Designing a minibinder against a Bacillales tyrosine-protein phosphatase

The target is a tyrosine-protein phosphatase from Bacillales, or possibly one domain of it. Its binding site consists mostly of loops, which mix charged and polar side chains with a few aromatic rings. All structures and outcomes here are model-based predictions, untested by experiment.

Target sequence: MIDIHTHIIPDADDGPTDLKTAVDMLKQAEKEGITHLISTSHVCHPQFHVSKEAVEDGLGKLRAAAKEESLQIELSSGHEIRLCDDLVDRLKRGEFWTLAESQYLLLELPSQSIPNYTVGVIQGLMNHKITPIIAHPERNKAIVEKPERLLRLVNHGALSQVTAGAVNGSFGSTIKEAALRLIDAKLVHFYGSDAHNTEKRKFYFDAGLTYLEKRGRADFVDIALENNARVIEKRDAIVLEPEVLEKKKKWFIFG

Starting binder, 92 residues: MKFKIKMGKNFKKNVKSILEELIEALKDKKLSDEELKKYSEEVLDVFDMISMNTDLKDFGDVKELIIEAIELLKKHGVESERFEEVLKKLKN

The two are predicted to dock like this:
Amino acid sequence: MIDIHTHIIPDADDGPTDLKTAVDMLKQAEKEGITHLISTSHVCHPQFHVSKEAVEDGLGKLRAAAKEESLQIELSSGHEIRLCDDLVDRLKRGEFWTLAESQYLLLELPSQSIPNYTVGVIQGLMNHKITPIIAHPERNKAIVEKPERLLRLVNHGALSQVTAGAVNGSFGSTIKEAALRLIDAKLVHFYGSDAHNTEKRKFYFDAGLTYLEKRGRADFVDIALENNARVIEKRDAIVLEPEVLEKKKKWFIFG
Amino acid sequence: MKFKIKMGKNFKKNVKSILEELIEALKDKKLSDEELKKYSEEVLDVFDMISMNTDLKDFGDVKELIIEAIELLKKHGVESERFEEVLKKLKN
């Protein structure tokens, strides 16, 4: 299986603090059935600016350490890019890795809002044949409050990626309920761990897939894992028709 | 080497620097509603990111910086349910 969203570069962002921890993360990923990781260190982020060179250097060290440990897992370059209004210009200057050098770009929104310029950035990326994937929309307060805000972004060509730990409840019931709601609305297209360490923010990759399959969402699991593979293969993602979302769900539940 | 999943030294330093710059901006400037909205979202974004990585008890002195930034925003007239939720979590 392929994981499109991980923080594996040691001592770079809020991911692993040293090479030993990063290698332990690779061992855990392999045990969960992951055969390929895309590195997505933070860039253009208020706290972190992991350069393309730092990503390449870190991957070189990780590949060497993985070989020493007889690990088979494959690693690709990428970034988790915090949304900024000049993102398209900076991408054109070569400042960011796309996911595995594909047409897909992992885009992180700020936690509280969807900035007014967001659609303009999406349109600019699409004009350059880059498809943005919104990272963990279940953690954006504006989207959780009003899922139609994500639908608007999807209607402009964006895709989205749900987090394994969110689905299995590791980040609380509010985030889990939001994740499942967005999945059921066909607003989520990819599945990723967003792994940062071996403990609080570990992979949860297998646990999240198992939960989804046992809760009647096997079709999403199949589509999301196929789409994850299509990032590596540089193929167009499978996109289903979004469903109508309701603002007040309690009257539907009770009658 | 001891192995502990806490806020890394560089991460903590970066977070402190950002919060200190925000606090300074809130003290020294007459701020527009747009700037106040931006700073409000920034402090909450910082809190949300640290909370994903670190238990509240392990925030250390970053906790006081977040409280100070929120209190300064409130002095500028910013009202937010999220501010009260965050303050309750940090003061308990």

The binder's first helix lies against the target's Pro46, Gln47 and Phe48, while its second runs past Ser111, Gln112 and Arg201. Each trial modifies the best design so far, called the parent.

The first trial combines F3Y and F11K. Binder Phe3, in a loop, grazes target Glu199, and Phe11, in the first helix, packs against Asp14 and Phe48. The predicted effect is positive, and both substitutions are kept. The pose shifts: Tyr3 has no steady partner, Lys11 forms a backbone hydrogen bond with target His49, and binder Lys12 gains a salt bridge to Asp11. The benefit may come from this repositioning.

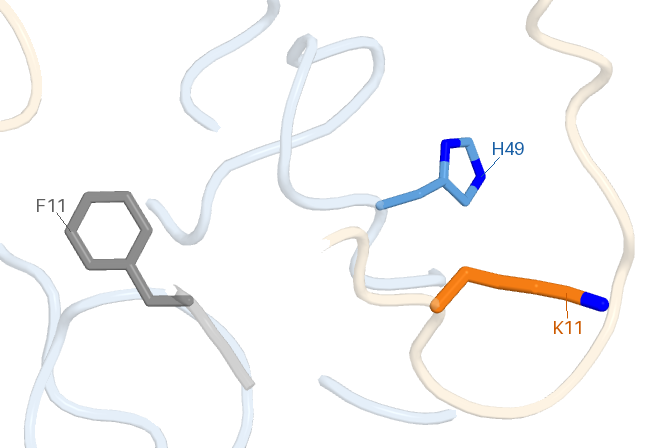
F11K near target His49, with the old binder superposed on the new pose; in close-ups the old side chain is gray, the new one orange and target residues blue. Throughout, dashed lines are the polar contacts of just the one model drawn; the discussion ignores those that don't recur across predictions.

Trial 2 makes K11L, L44F and D48K. Lys11 has its backbone bond to His49; in the binder's second helix, Leu44 touches target Gln112 and Asp48 hydrogen-bonds to Ser111 and Gln112. The predicted effect is strongly negative, with no reliable placement of the binder. Replacing a hydrogen-bond acceptor with a long, positive lysine is a plausible cause, though it is not isolated.

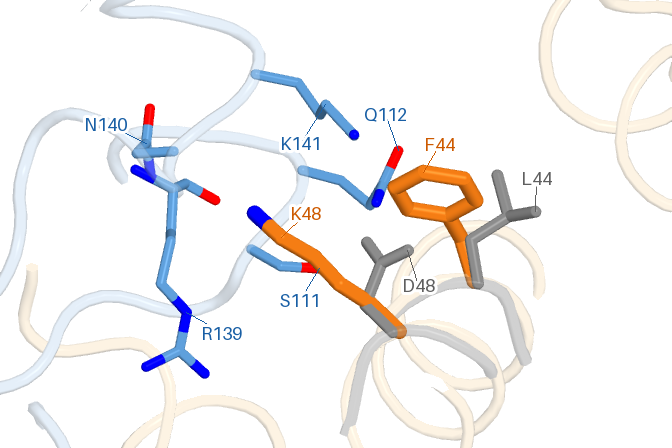
D48K and L44F superposed on the parent's pose, near target Ser111, Gln112 and Lys141.

Trial 3 pairs D48N, at the same polar contact, with T54W, at a loop residue that skims target Lys200. Again the prediction is strongly negative and the pose uncertain. The site may need the aspartate's charge, or the bulky tryptophan may not fit.

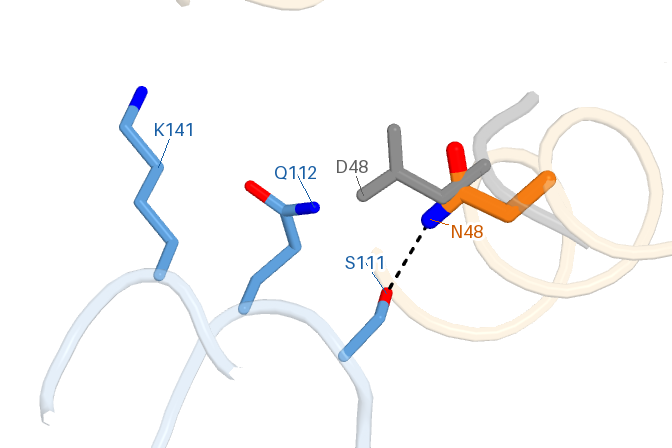
D48N beside target Ser111, Gln112 and Lys141.

In trial 4, M7E changes a loop residue with no steady contact, and K11L replaces the lysine backbone-bonded to His49. The predicted effect is positive, making this the parent. In a shifted pose, Glu7 only brushes target Asp11 and Thr17, while Leu11 packs on Phe48. Binder Asn14 regains a hydrogen bond to the Gln47 backbone, although Lys12 loses its contacts. Leucine against an aromatic ring probably helps, and K11L alone seems unlikely to explain trial 2.

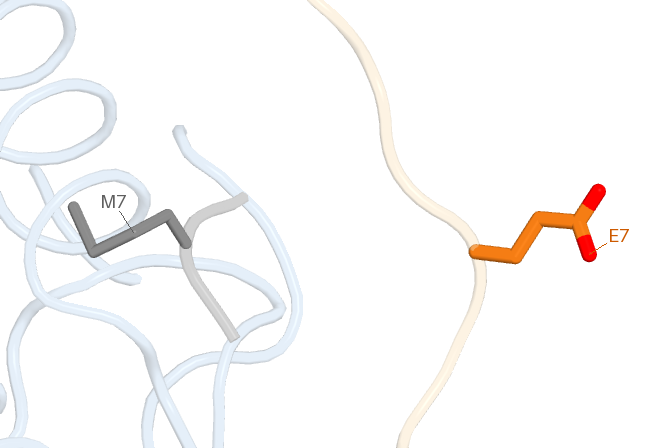
M7E with the old binder superposed on the new pose, and no target residue close enough to draw.

Trial 5 introduces N14S and S80D. Binder Asn14, in the first helix, packs on and hydrogen-bonds to Gln47; Ser80 is in a loop without a steady partner. Here the predicted effect is negative. Ser14 scarcely reaches Gln47, Asp80 makes no lasting contact, and the pose moves, gaining hydrogen bonds but pulling binder Leu11 and Met49 off Phe48. Serine may be too short to hold the helix in the same position.

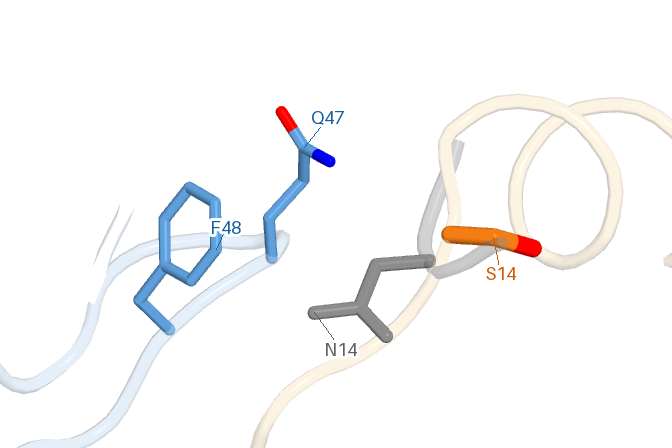
N14S beside target Gln47 and Phe48.

Trial 6 brings together M1Y, V15A and I18H. Met1 has no steady contact, whereas first-helix Val15 rests on target Gln47 and Ile18 on Pro46 and Gln47. The prediction is positive, and all three are carried forward. Tyr1 remains uninvolved, but the Ala15 backbone and His18 now hydrogen-bond to Gln47, and His18 retains the packing on Pro46. Giving the glutamine polar partners in place of purely hydrocarbon ones is a likely advantage.

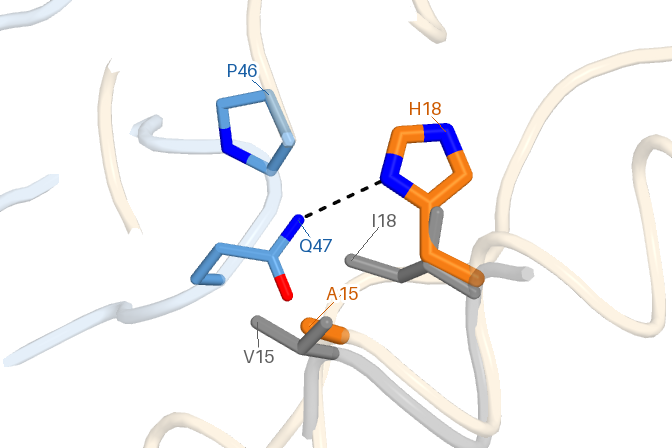
I18H and V15A beside target Pro46 and Gln47.

Trial 7 tests A15T and E41G. Ala15 bonds to Gln47 through its backbone; Glu41, in the second helix, packs on target Gln112 and hydrogen-bonds to Ser113. The pair has a negative predicted effect. Thr15 adds a side-chain bond to Gln47, but Gly41 loses Ser113 and hardly meets Gln112. That loss, together with glycine's tendency to loosen helices, probably outweighs the addition.

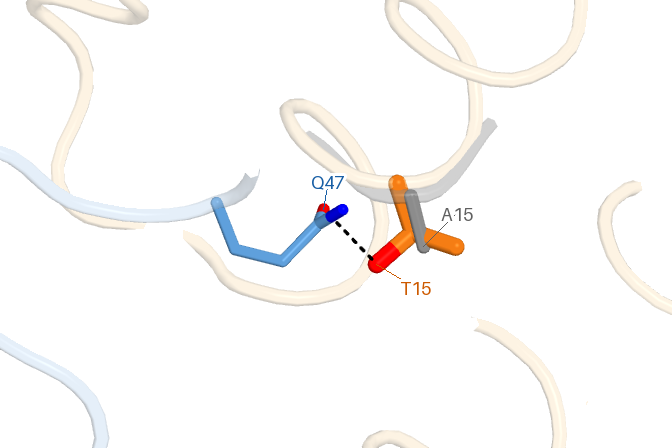
A15T beside target Gln47.

Trial 8 makes I5V, at a loop residue now resting on target His49, and S51T, at a second-helix residue grazing Lys200. The predicted effect is neutral, so the parent stays. Val5 preserves the packing, and the Thr51 backbone bonds to Lys200. These conservative substitutions appear tolerated together.

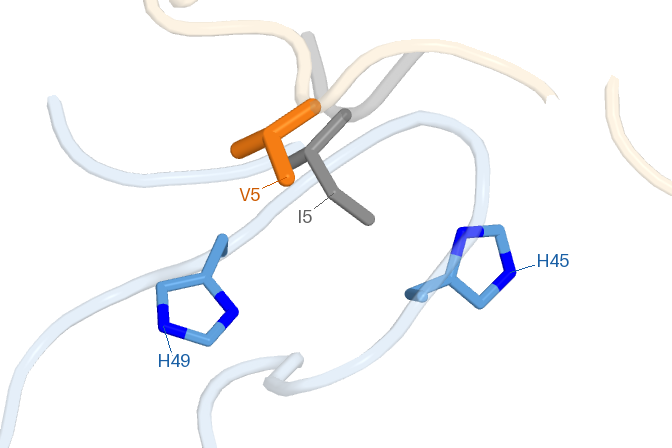
I5V near target His45 and His49.

In trial 9, Y3F removes the hydroxyl from a tyrosine now packed on Pro46, and N14S shortens the asparagine bonded to Gln47. The prediction is negative. Phe3 retains its packing and Ser14 bonds to Gln47, yet binder Lys6 leaves Gln47 and Lys9 loses its salt bridge to Asp11. The cost may therefore lie in the neighboring loop.

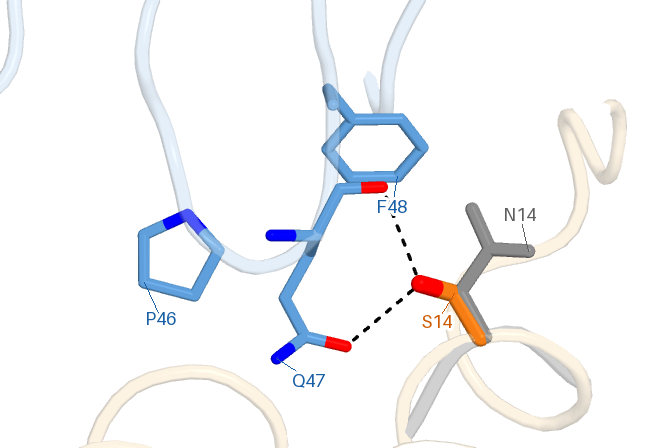
N14S near target Pro46, Gln47 and Phe48.

Trial 10 combines I5K, E41D and L44F, changing the binder residues that meet His49, Ser113 and Gln112. Their predicted effect is negative. Asp41 and Phe44 preserve the old contacts, but Lys5 gives up His49 and approaches the like-charged target Arg90, and binder Asp45 loses its bond to the Ser111 side chain. Repulsion and the lost contacts could each contribute.

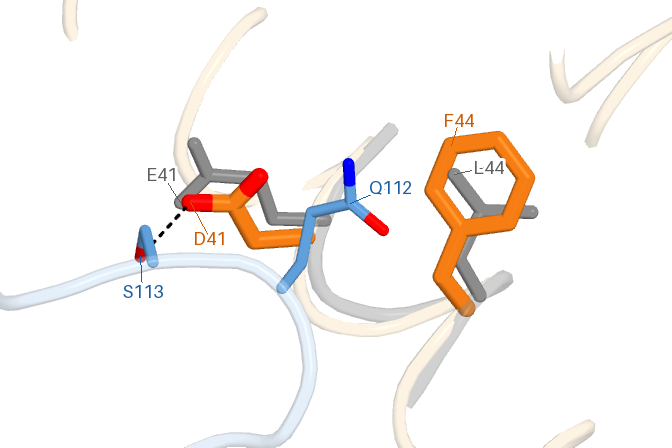
E41D and L44F beside target Gln112 and Ser113.

Trial 11 makes H18F, D45E and N92Q. His18 contacts Pro46 and Gln47; second-helix Asp45 forms a salt bridge with target Arg82 and bonds to the backbone and side chain of Ser111; terminal Asn92 has no steady partner. A negative effect is predicted. Gln92 stays free, and Phe18 packs but cannot hydrogen-bond to Gln47. Glu45 keeps the salt bridge and backbone bond, but both it and Asp48 lose their bonds to the Ser111 side chain, suggesting that glutamate is too long for this network.

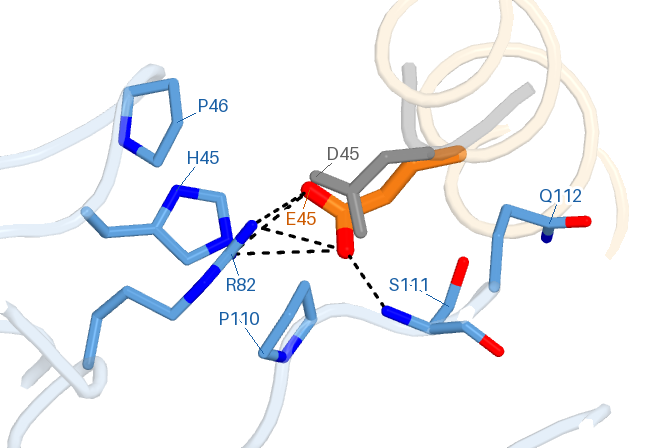
D45E near target Arg82, Ser111 and Gln112.

Trial 12 applies H18D to the histidine at Pro46 and Gln47, and E41R to the glutamate at Gln112 and Ser113. The predicted effect is strongly negative. The binder adopts a different pose, with Asp18 paired to target Lys200 and Arg41 to Asp14 and Glu108. These new salt bridges apparently do not compensate for abandoning the original arrangement.

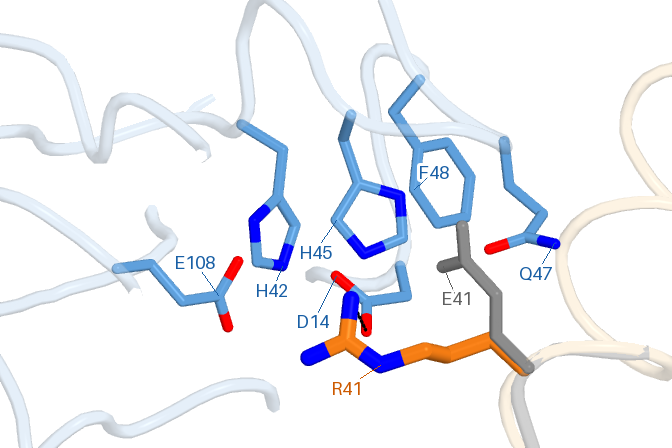
E41R near target Asp14, His42, His45 and Glu108, with the old binder superposed on the new pose.

Trial 13 combines Y3H, E41G and D45P, at residues contacting Pro46, Ser113 and the Arg82 and Ser111 pair, respectively. The prediction turns sharply negative, and no dependable pose emerges. Glycine and proline a turn apart probably disrupt the second helix while removing its acidic contacts.

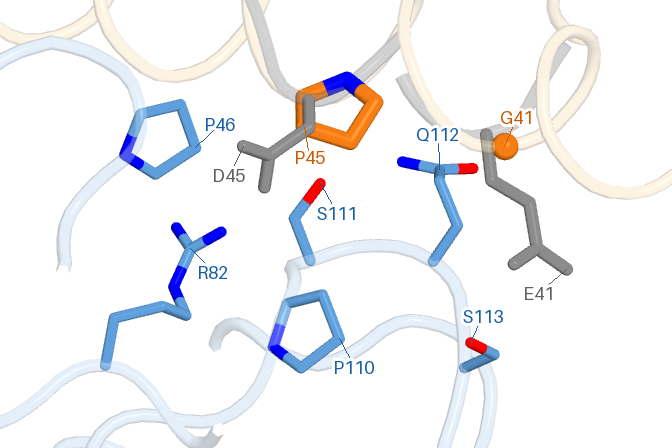
D45P and E41G superposed on the parent's pose, near target Arg82, Ser111, Gln112 and Ser113.

Trial 14 pairs L11F with N14S. Leu11 packs on Gln47 and Phe48, and binder Asn14 bonds to the Gln47 backbone. A large negative effect is predicted. Phe11 exchanges Gln47 for target Asp14, Ser14 packs without hydrogen bonding, and binder Lys6, Lys9 and Ala15 lose interactions. The larger ring may unsettle a region already weakened by serine.

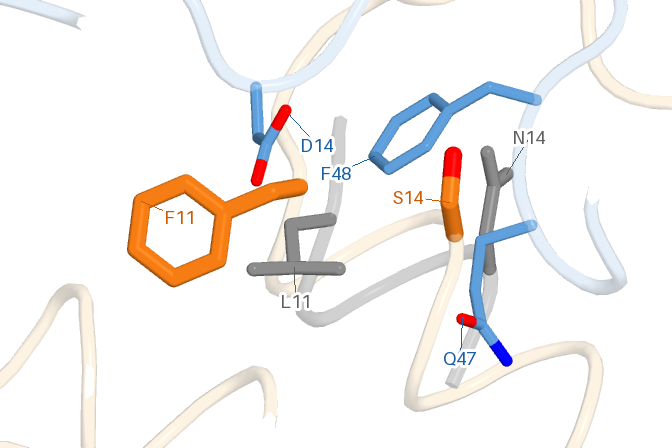
L11F and N14S near target Asp14, Gln47 and Phe48.

Trial 15 combines N14S and E41G, altering a Gln47 contact in the first helix and the Gln112 and Ser113 contacts in the second. The predicted effect is strongly negative. Ser14 still bonds to Gln47, but Lys6 loses its contact there and Gly41 only grazes Gln112. Each substitution appeared in milder setbacks, so their costs may accumulate.

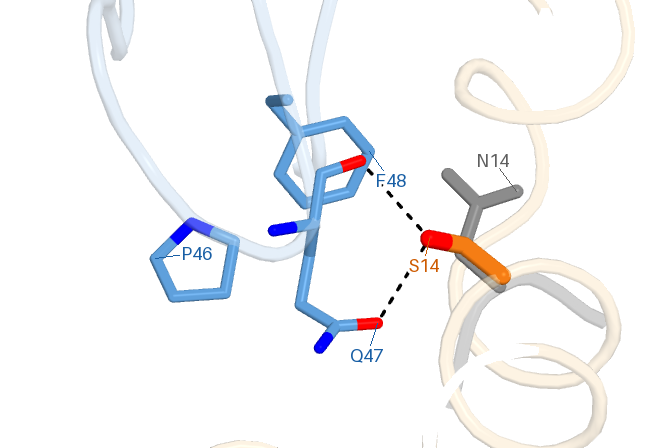
N14S with target Pro46, Gln47 and Phe48.

The best design is that of trial 6, carrying M1Y, F3Y, M7E, F11L, V15A and I18H. It is predicted to be far better than the start, with a confidently modelled interface.

Final sequence: YKYKIKEGKNLKKNAKSHLEELIEALKDKKLSDEELKKYSEEVLDVFDMISMNTDLKDFGDVKELIIEAIELLKKHGVESERFEEVLKKLKN

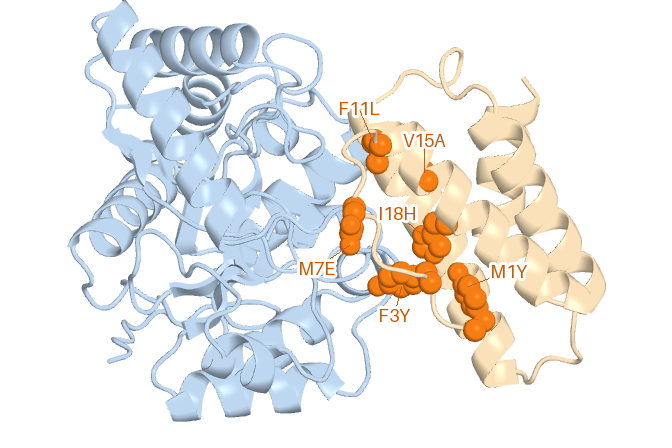
The final complex, with the target pale blue, the binder pale orange and side chains differing from the start as orange spheres.

Against the target's Pro46 to His49 loop, the predictions favor hydrophobic packing from binder Tyr3, Ile5 or Val5, and Leu11, with hydrogen bonds to Gln47 from Asn14, His18 and the Ala15 backbone. Against Arg82 and Ser111 to Ser113, they favor an intact helix bearing acidic Glu41 and short, acidic Asp45 and Asp48. The best model also has binder Met49 on Phe48, Met52 on Phe171, Asn53 bonded to Asp14 and Arg201, and salt bridges from Lys9 to Asp11 and Asp55 to Lys200, although these binder positions were never varied. Because substitutions came in groups, individual blame is inferred, but the predictions argue against serine at 14, lysine at 5, charge reversals at 41 or 48, and glycine or proline in the second helix.